A phenylalanine on a β-strand, flanked by valine and isoleine side chains and charged neighbours, distinguished this site on the nickel/cobalt transporter regulator from Rhodospirillales. The binder was a helical miniprotein of 76 residues.

Target sequence, possibly one domain of the protein: MLRFMGHAVLAAALLLAPASASATESFVDGLEDVPLMVGLDPLPDRSVVFDKPNGRIVESYAAGAVRRAEVVRFYDTTMPQLGWTGRSPAYRREGEVLRIGFEGRDGDLVVRFSLSPR

Starting binder: RRREIRDLLDEARDKIRRVPDRNVRRVFELYWEYLREQARRIDDDDDDAKRELIENLRDFRDDIDEYLRRARRRRQ

All complexes were modelled, and every binding outcome was predicted from them rather than measured.

That phenylalanine, target F50, initially met binder V27, F28 and Y31 from helix 2, and F60 and D63 from helix 3. Salt bridges joined binder R26 to target E59 and binder D63 to target K52. Each trial introduced substitutions into the best binder so far, called the parent.

## Trial 1: Y31V+Y34Q

Y31V+Y34Q was predicted to impair binding. In the parent, Y31 lay against target F50, K52 and I57 and hydrogen-bonded to N54, while Y34 reached target N54, P117 and R118. The variant could not be placed reliably. Lost aromatic surface was a plausible cause, though neither substitution was tested alone.

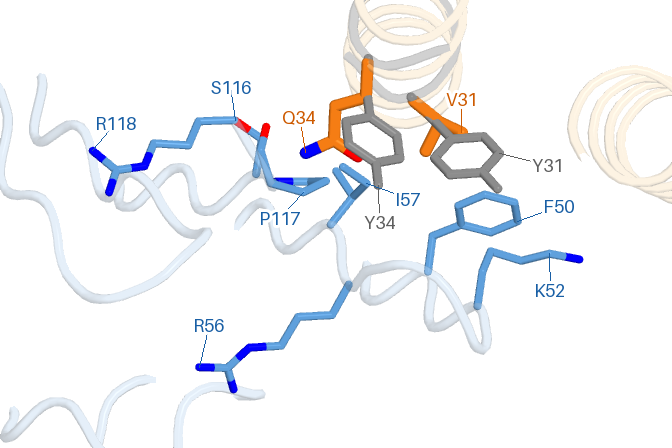
Y31V+Y34Q laid onto the parent's pose, with old side chains gray, new ones orange and target residues, including F50, I57 and P117, blue. The close-ups each come from a single predicted structure, whose polar contacts are dashed; the discussion ignores those that don't recur across predictions.

## Trial 2: N23H+R41V

With N23H+R41V, both in helix 2, predicted binding was unchanged. N23 had hydrogen-bonded to the backbone of target R46; histidine instead rested against R46 and hydrogen-bonded to target Y61. Valine lost R41's glancing contact with target R118, and some packing on target N54 and R118 disappeared elsewhere. Gains and losses may have cancelled, and the parent stayed.

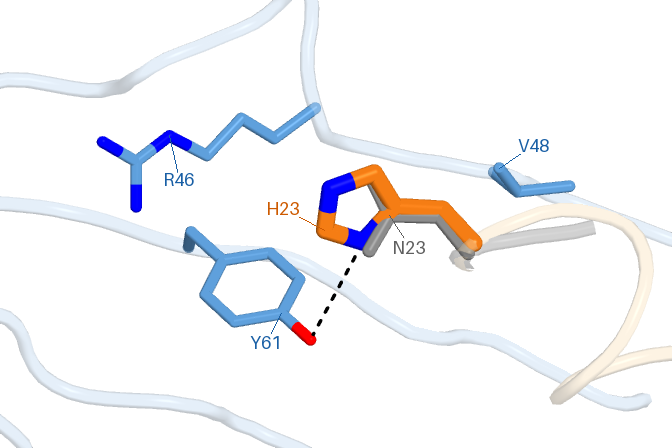
N23H beside target R46, V48 and Y61.

## Trial 3: R22P

R22P left predicted binding about the same. Binder R22, early in helix 2, sat near the similarly charged target R46, whereas proline made no lasting contact. Removing a possible repulsion brought no evident benefit, suggesting that it had cost little, and the substitution was not kept.

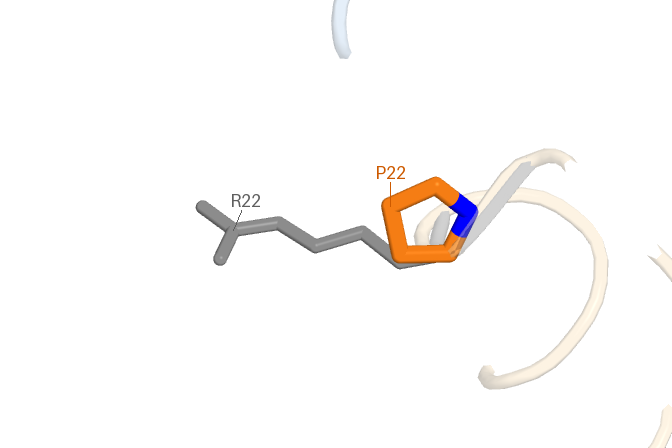
R22P, with the parent laid onto the new pose and no target residue close enough to draw.

## Trial 4: R22P+L30Q

The R22P+L30Q variant was predicted to bind about as well as the parent, which was retained. Proline again stayed clear of the target. L30 in helix 2 had touched target I57 and E59; glutamine preserved the I57 contact and hydrogen-bonded to E59. Meanwhile, binder R26 lost its packing and salt bridge with E59, and binder Y31 its packing on target N54. One polar interaction may simply have replaced another.

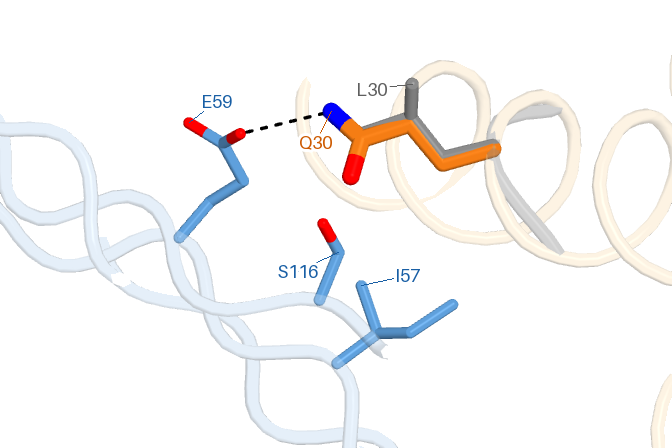
L30Q near target I57, E59 and S116, with the parent laid onto the new pose.

## Trial 5: L30A

Predicted binding was unchanged by L30A. Alanine still reached target I57 but not E59. Binder R26 lost its salt bridge and Y34 its contact with target R118, while binder N23 gained a hydrogen bond to target Y61. Leucine remained in the parent, although its full bulk appeared unnecessary.

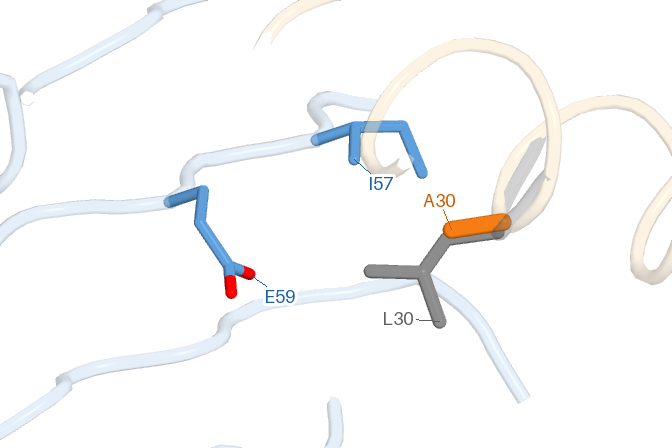
L30A beside target I57 and E59.

## Trial 6: A12L

A12L made no appreciable difference to predicted binding and was set aside. Neither alanine nor leucine at this helix 1 position engaged the target consistently, so the added hydrophobic surface had no partner across the interface.

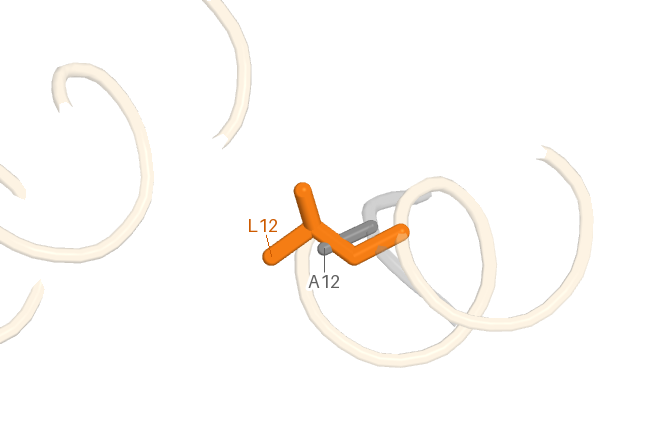
A12L, with no target residue near enough to be shown.

## Trial 7: R74A

After R74A, predicted binding was essentially unchanged, and the parent stood. This helix 3 position made no persistent target contact with either side chain. Binder Y34 lost its packing against target R118, again without an evident penalty.

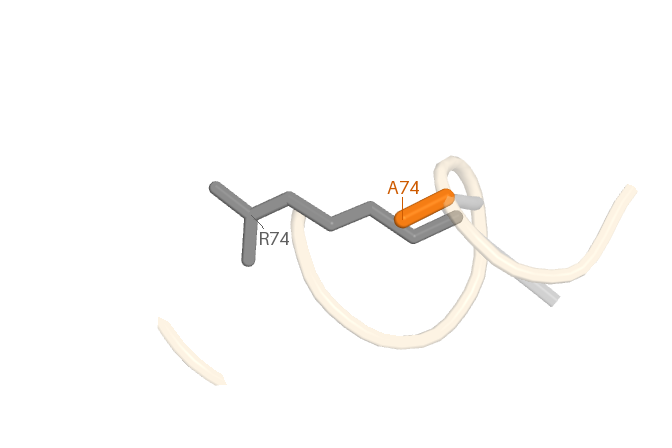
R74A, with no target residue within drawing distance.

## Trial 8: D63E

The D63E variant was predicted to bind worse. Aspartate had both lain against target F50 and paired with target K52; with glutamate, no dependable binding arrangement emerged. Glutamate keeps the charge but adds a methylene group, so the result suggested that side-chain length mattered here. A chemically conservative substitution need not conserve geometry.

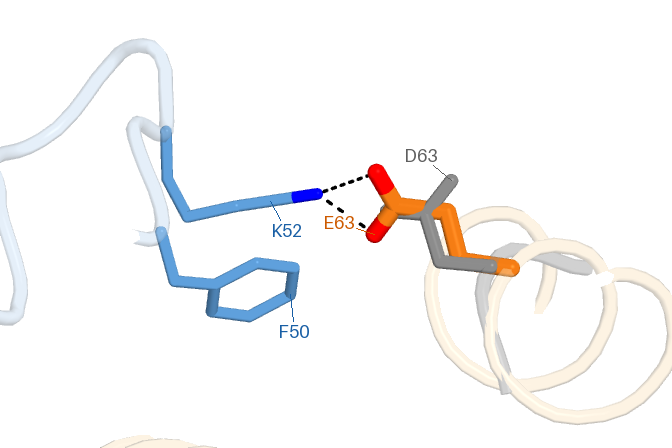
D63E beside target F50 and K52.

## Trial 9: Y34F+E37R

Y34F+E37R was predicted to improve binding greatly. Y34 had hydrogen-bonded to the backbone of target N54 and leaned on P117 and R118. Phenylalanine, lacking the hydroxyl, packed against N54 and P117. About a turn further along helix 2, E37 had made no steady contact, whereas arginine hydrogen-bonded to the backbone of target P117.

Arginine can donate a hydrogen bond to a backbone carbonyl, which a charged glutamate cannot, and a phenyl ring suits proline's nonpolar surface. Either or both could have accounted for the gain. The double variant became the parent.

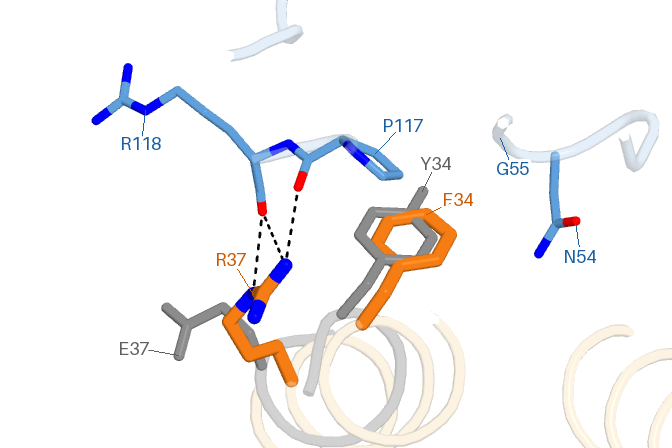
Y34F+E37R against target N54, G55, P117 and R118.

## Trial 10: V24A+F60T

Predicted binding was sharply reduced by V24A+F60T. In the parent, V24 on helix 2 covered target V48, and F60 on helix 3 met target F50. Both replacements offered less nonpolar surface, and the variant's position on the target was uncertain. Poorer coverage of the hydrophobic patch was a likely explanation, but the two effects could not be separated.

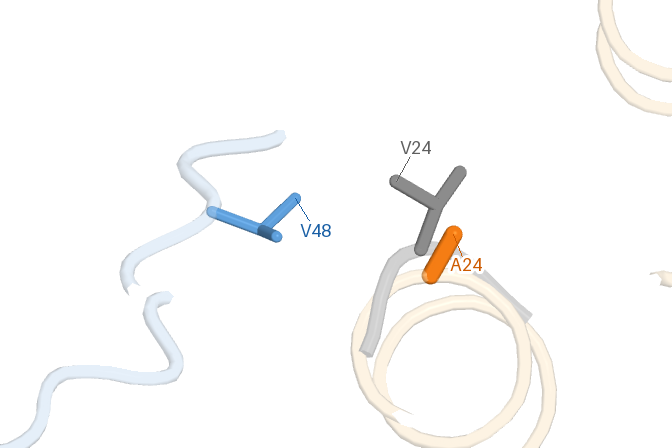
V24A beside target V48.

## Trial 11: L30V+F60A

The L30V+F60A variant was predicted to bind far worse. Valine kept contact with target I57 but lost E59, while alanine no longer reached target F50. Because binder position 30 had tolerated alanine in the earlier parent, removal of the F60 ring was the likelier cause. That remained an inference, since β-branched valine might have carried its own cost in a helix.

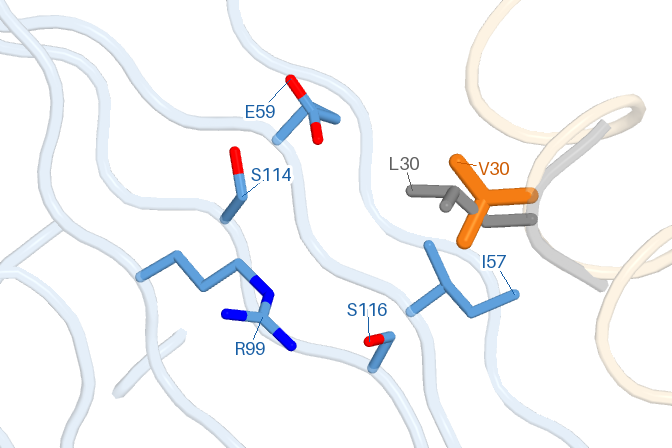
L30V among target I57, E59, R99, S114 and S116.

## Trial 12: D63P

D63P was predicted to impair binding. Proline still touched target F50 but could not form the salt bridge to target K52. The binder shifted, and its Y31 lost packing against target N54. Proline may also have distorted helix 3. Together with D63E, this pointed to a preference for a short acidic side chain.

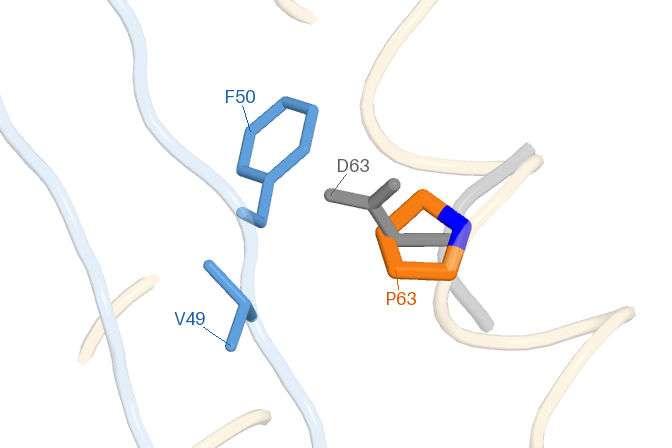
D63P near target V49 and F50, with the parent laid onto the new pose.

## Trial 13: V27I+F34N

With V27I+F34N, predicted binding was greatly reduced. Binder V27 had nestled among target V48, F50, I57 and E59, and binder F34 against target N54 and P117. No trustworthy placement was found for the variant. Isoleucine may have crowded a snug position, or asparagine may have been too small and polar to replace the ring.

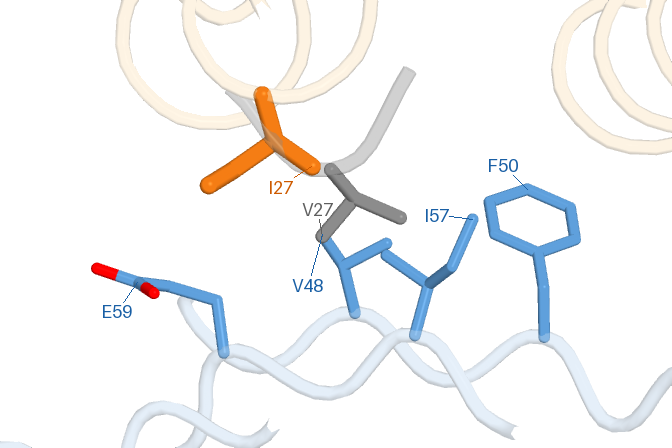
V27I among target V48, F50, I57 and E59.

## Trial 14: L30Y+R37D

L30Y+R37D was predicted to impair binding severely. Tyrosine retained leucine's contact with target I57 but not with E59. Aspartate, short and unable to donate arginine's hydrogen bond, lost the link to the backbone of target P117. This was consistent with a useful role for binder R37, although the bulky tyrosine could also have contributed.

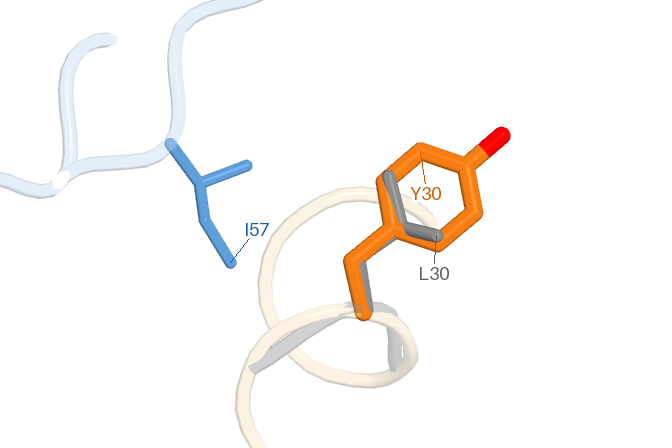
L30Y beside target I57, with the parent laid onto the new pose.

## Trial 15: Y31F+F60Y

Y31F+F60Y left predicted binding unchanged and was not carried forward. Binder F31 still lay against target F50, K52 and I57, giving up the contact and hydrogen bond with N54 and touching G55 instead. Binder Y60 met target F50 as phenylalanine had. At these positions the rings appeared to matter more than the presence of a hydroxyl.

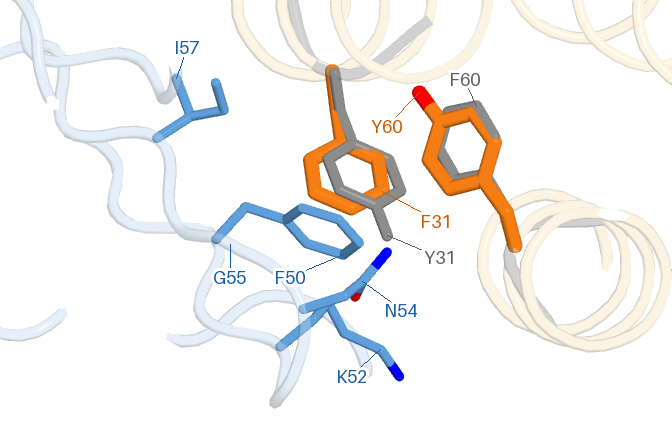
Y31F+F60Y near target F50, K52, N54, G55 and I57, with the parent laid onto the new pose.

## Trial 16: L35I+Q38M

The L35I+Q38M variant was predicted to bind much like the parent, which stayed in place. Both helix 2 positions only grazed target N54, before and after. Reshaping one side chain and making the other less polar apparently added little at this edge of the interface.

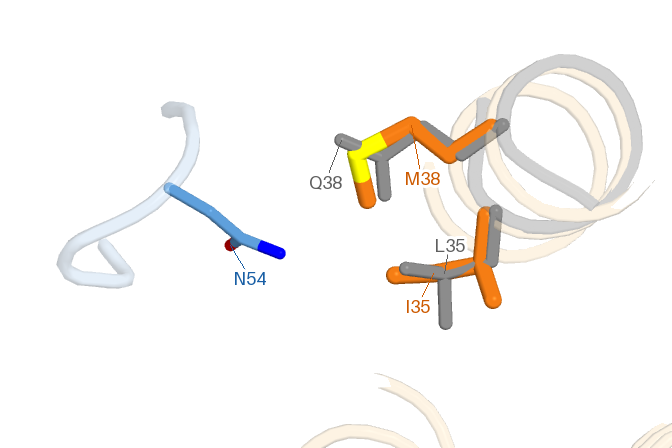
L35I+Q38M near target N54.

## Trial 17: N23T

Predicted binding was improved by N23T. In the parent, asparagine touched target R46 and hydrogen-bonded to its backbone. Threonine preserved both interactions and added packing against target V48 and E59. Its combination of a hydroxyl and a methyl group probably let it extend the packing without surrendering the backbone bond, as histidine had done. The substitution was kept.

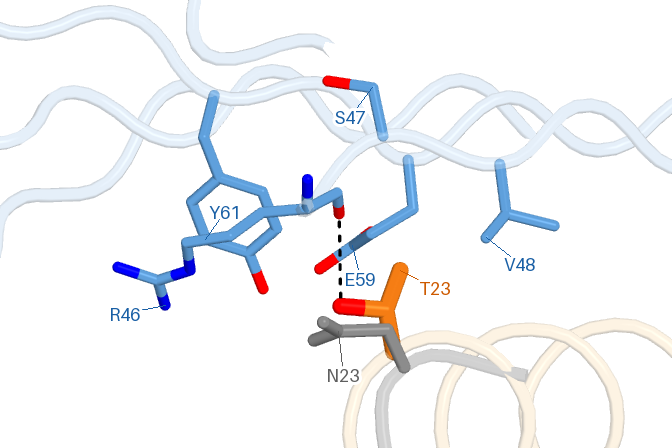
N23T among target R46, S47, V48, E59 and Y61.

## The final design and the target's preferences

The best design carried N23T+Y34F+E37R. It was predicted to bind far better than the starting binder, and its interface was modelled with confidence.

Final binder: RRREIRDLLDEARDKIRRVPDRTVRRVFELYWEFLRRQARRIDDDDDDAKRELIENLRDFRDDIDEYLRRARRRRQ

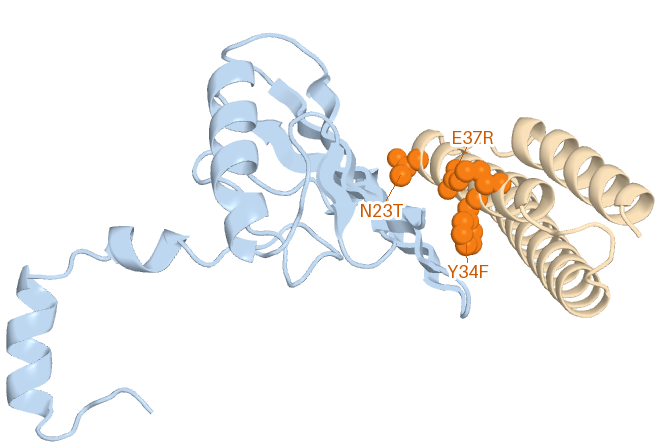
The final complex, with the target pale blue, the binder pale orange and side chains that differ from the start as orange spheres.

The predictions favored a hydrophobic core over target V48, F50 and I57, formed by binder V27 and aromatic rings at positions 28, 31 and 60. Swapping tyrosine and phenylalanine at 31 and 60 together was tolerated; position 28 was never varied. At one end of helix 2, threonine suited position 23, where it bonded to the target backbone and packed beside it. Toward the other end, the pairing of F34 and R37 was favored against the target loops bearing N54 and P117.

Around the core, aspartate was preferred at binder position 63, opposite target K52. The final model also held salt bridges from binder D59 to target K52 and from binder R26 to target E59, though neither binder residue was substituted. Binder position 30 accepted alanine or glutamine, and the substitutions tried at 12, 22, 35, 38, 41 and 74 came in variants with no predicted gain.

The predictions argued against glutamate or proline at binder position 63 and against combining tyrosine at 30 with aspartate at 37. Most consistently, they disfavored variants that replaced a ring at 31, 34 or 60 with a smaller, nonaromatic side chain, although each such replacement was accompanied by a second substitution.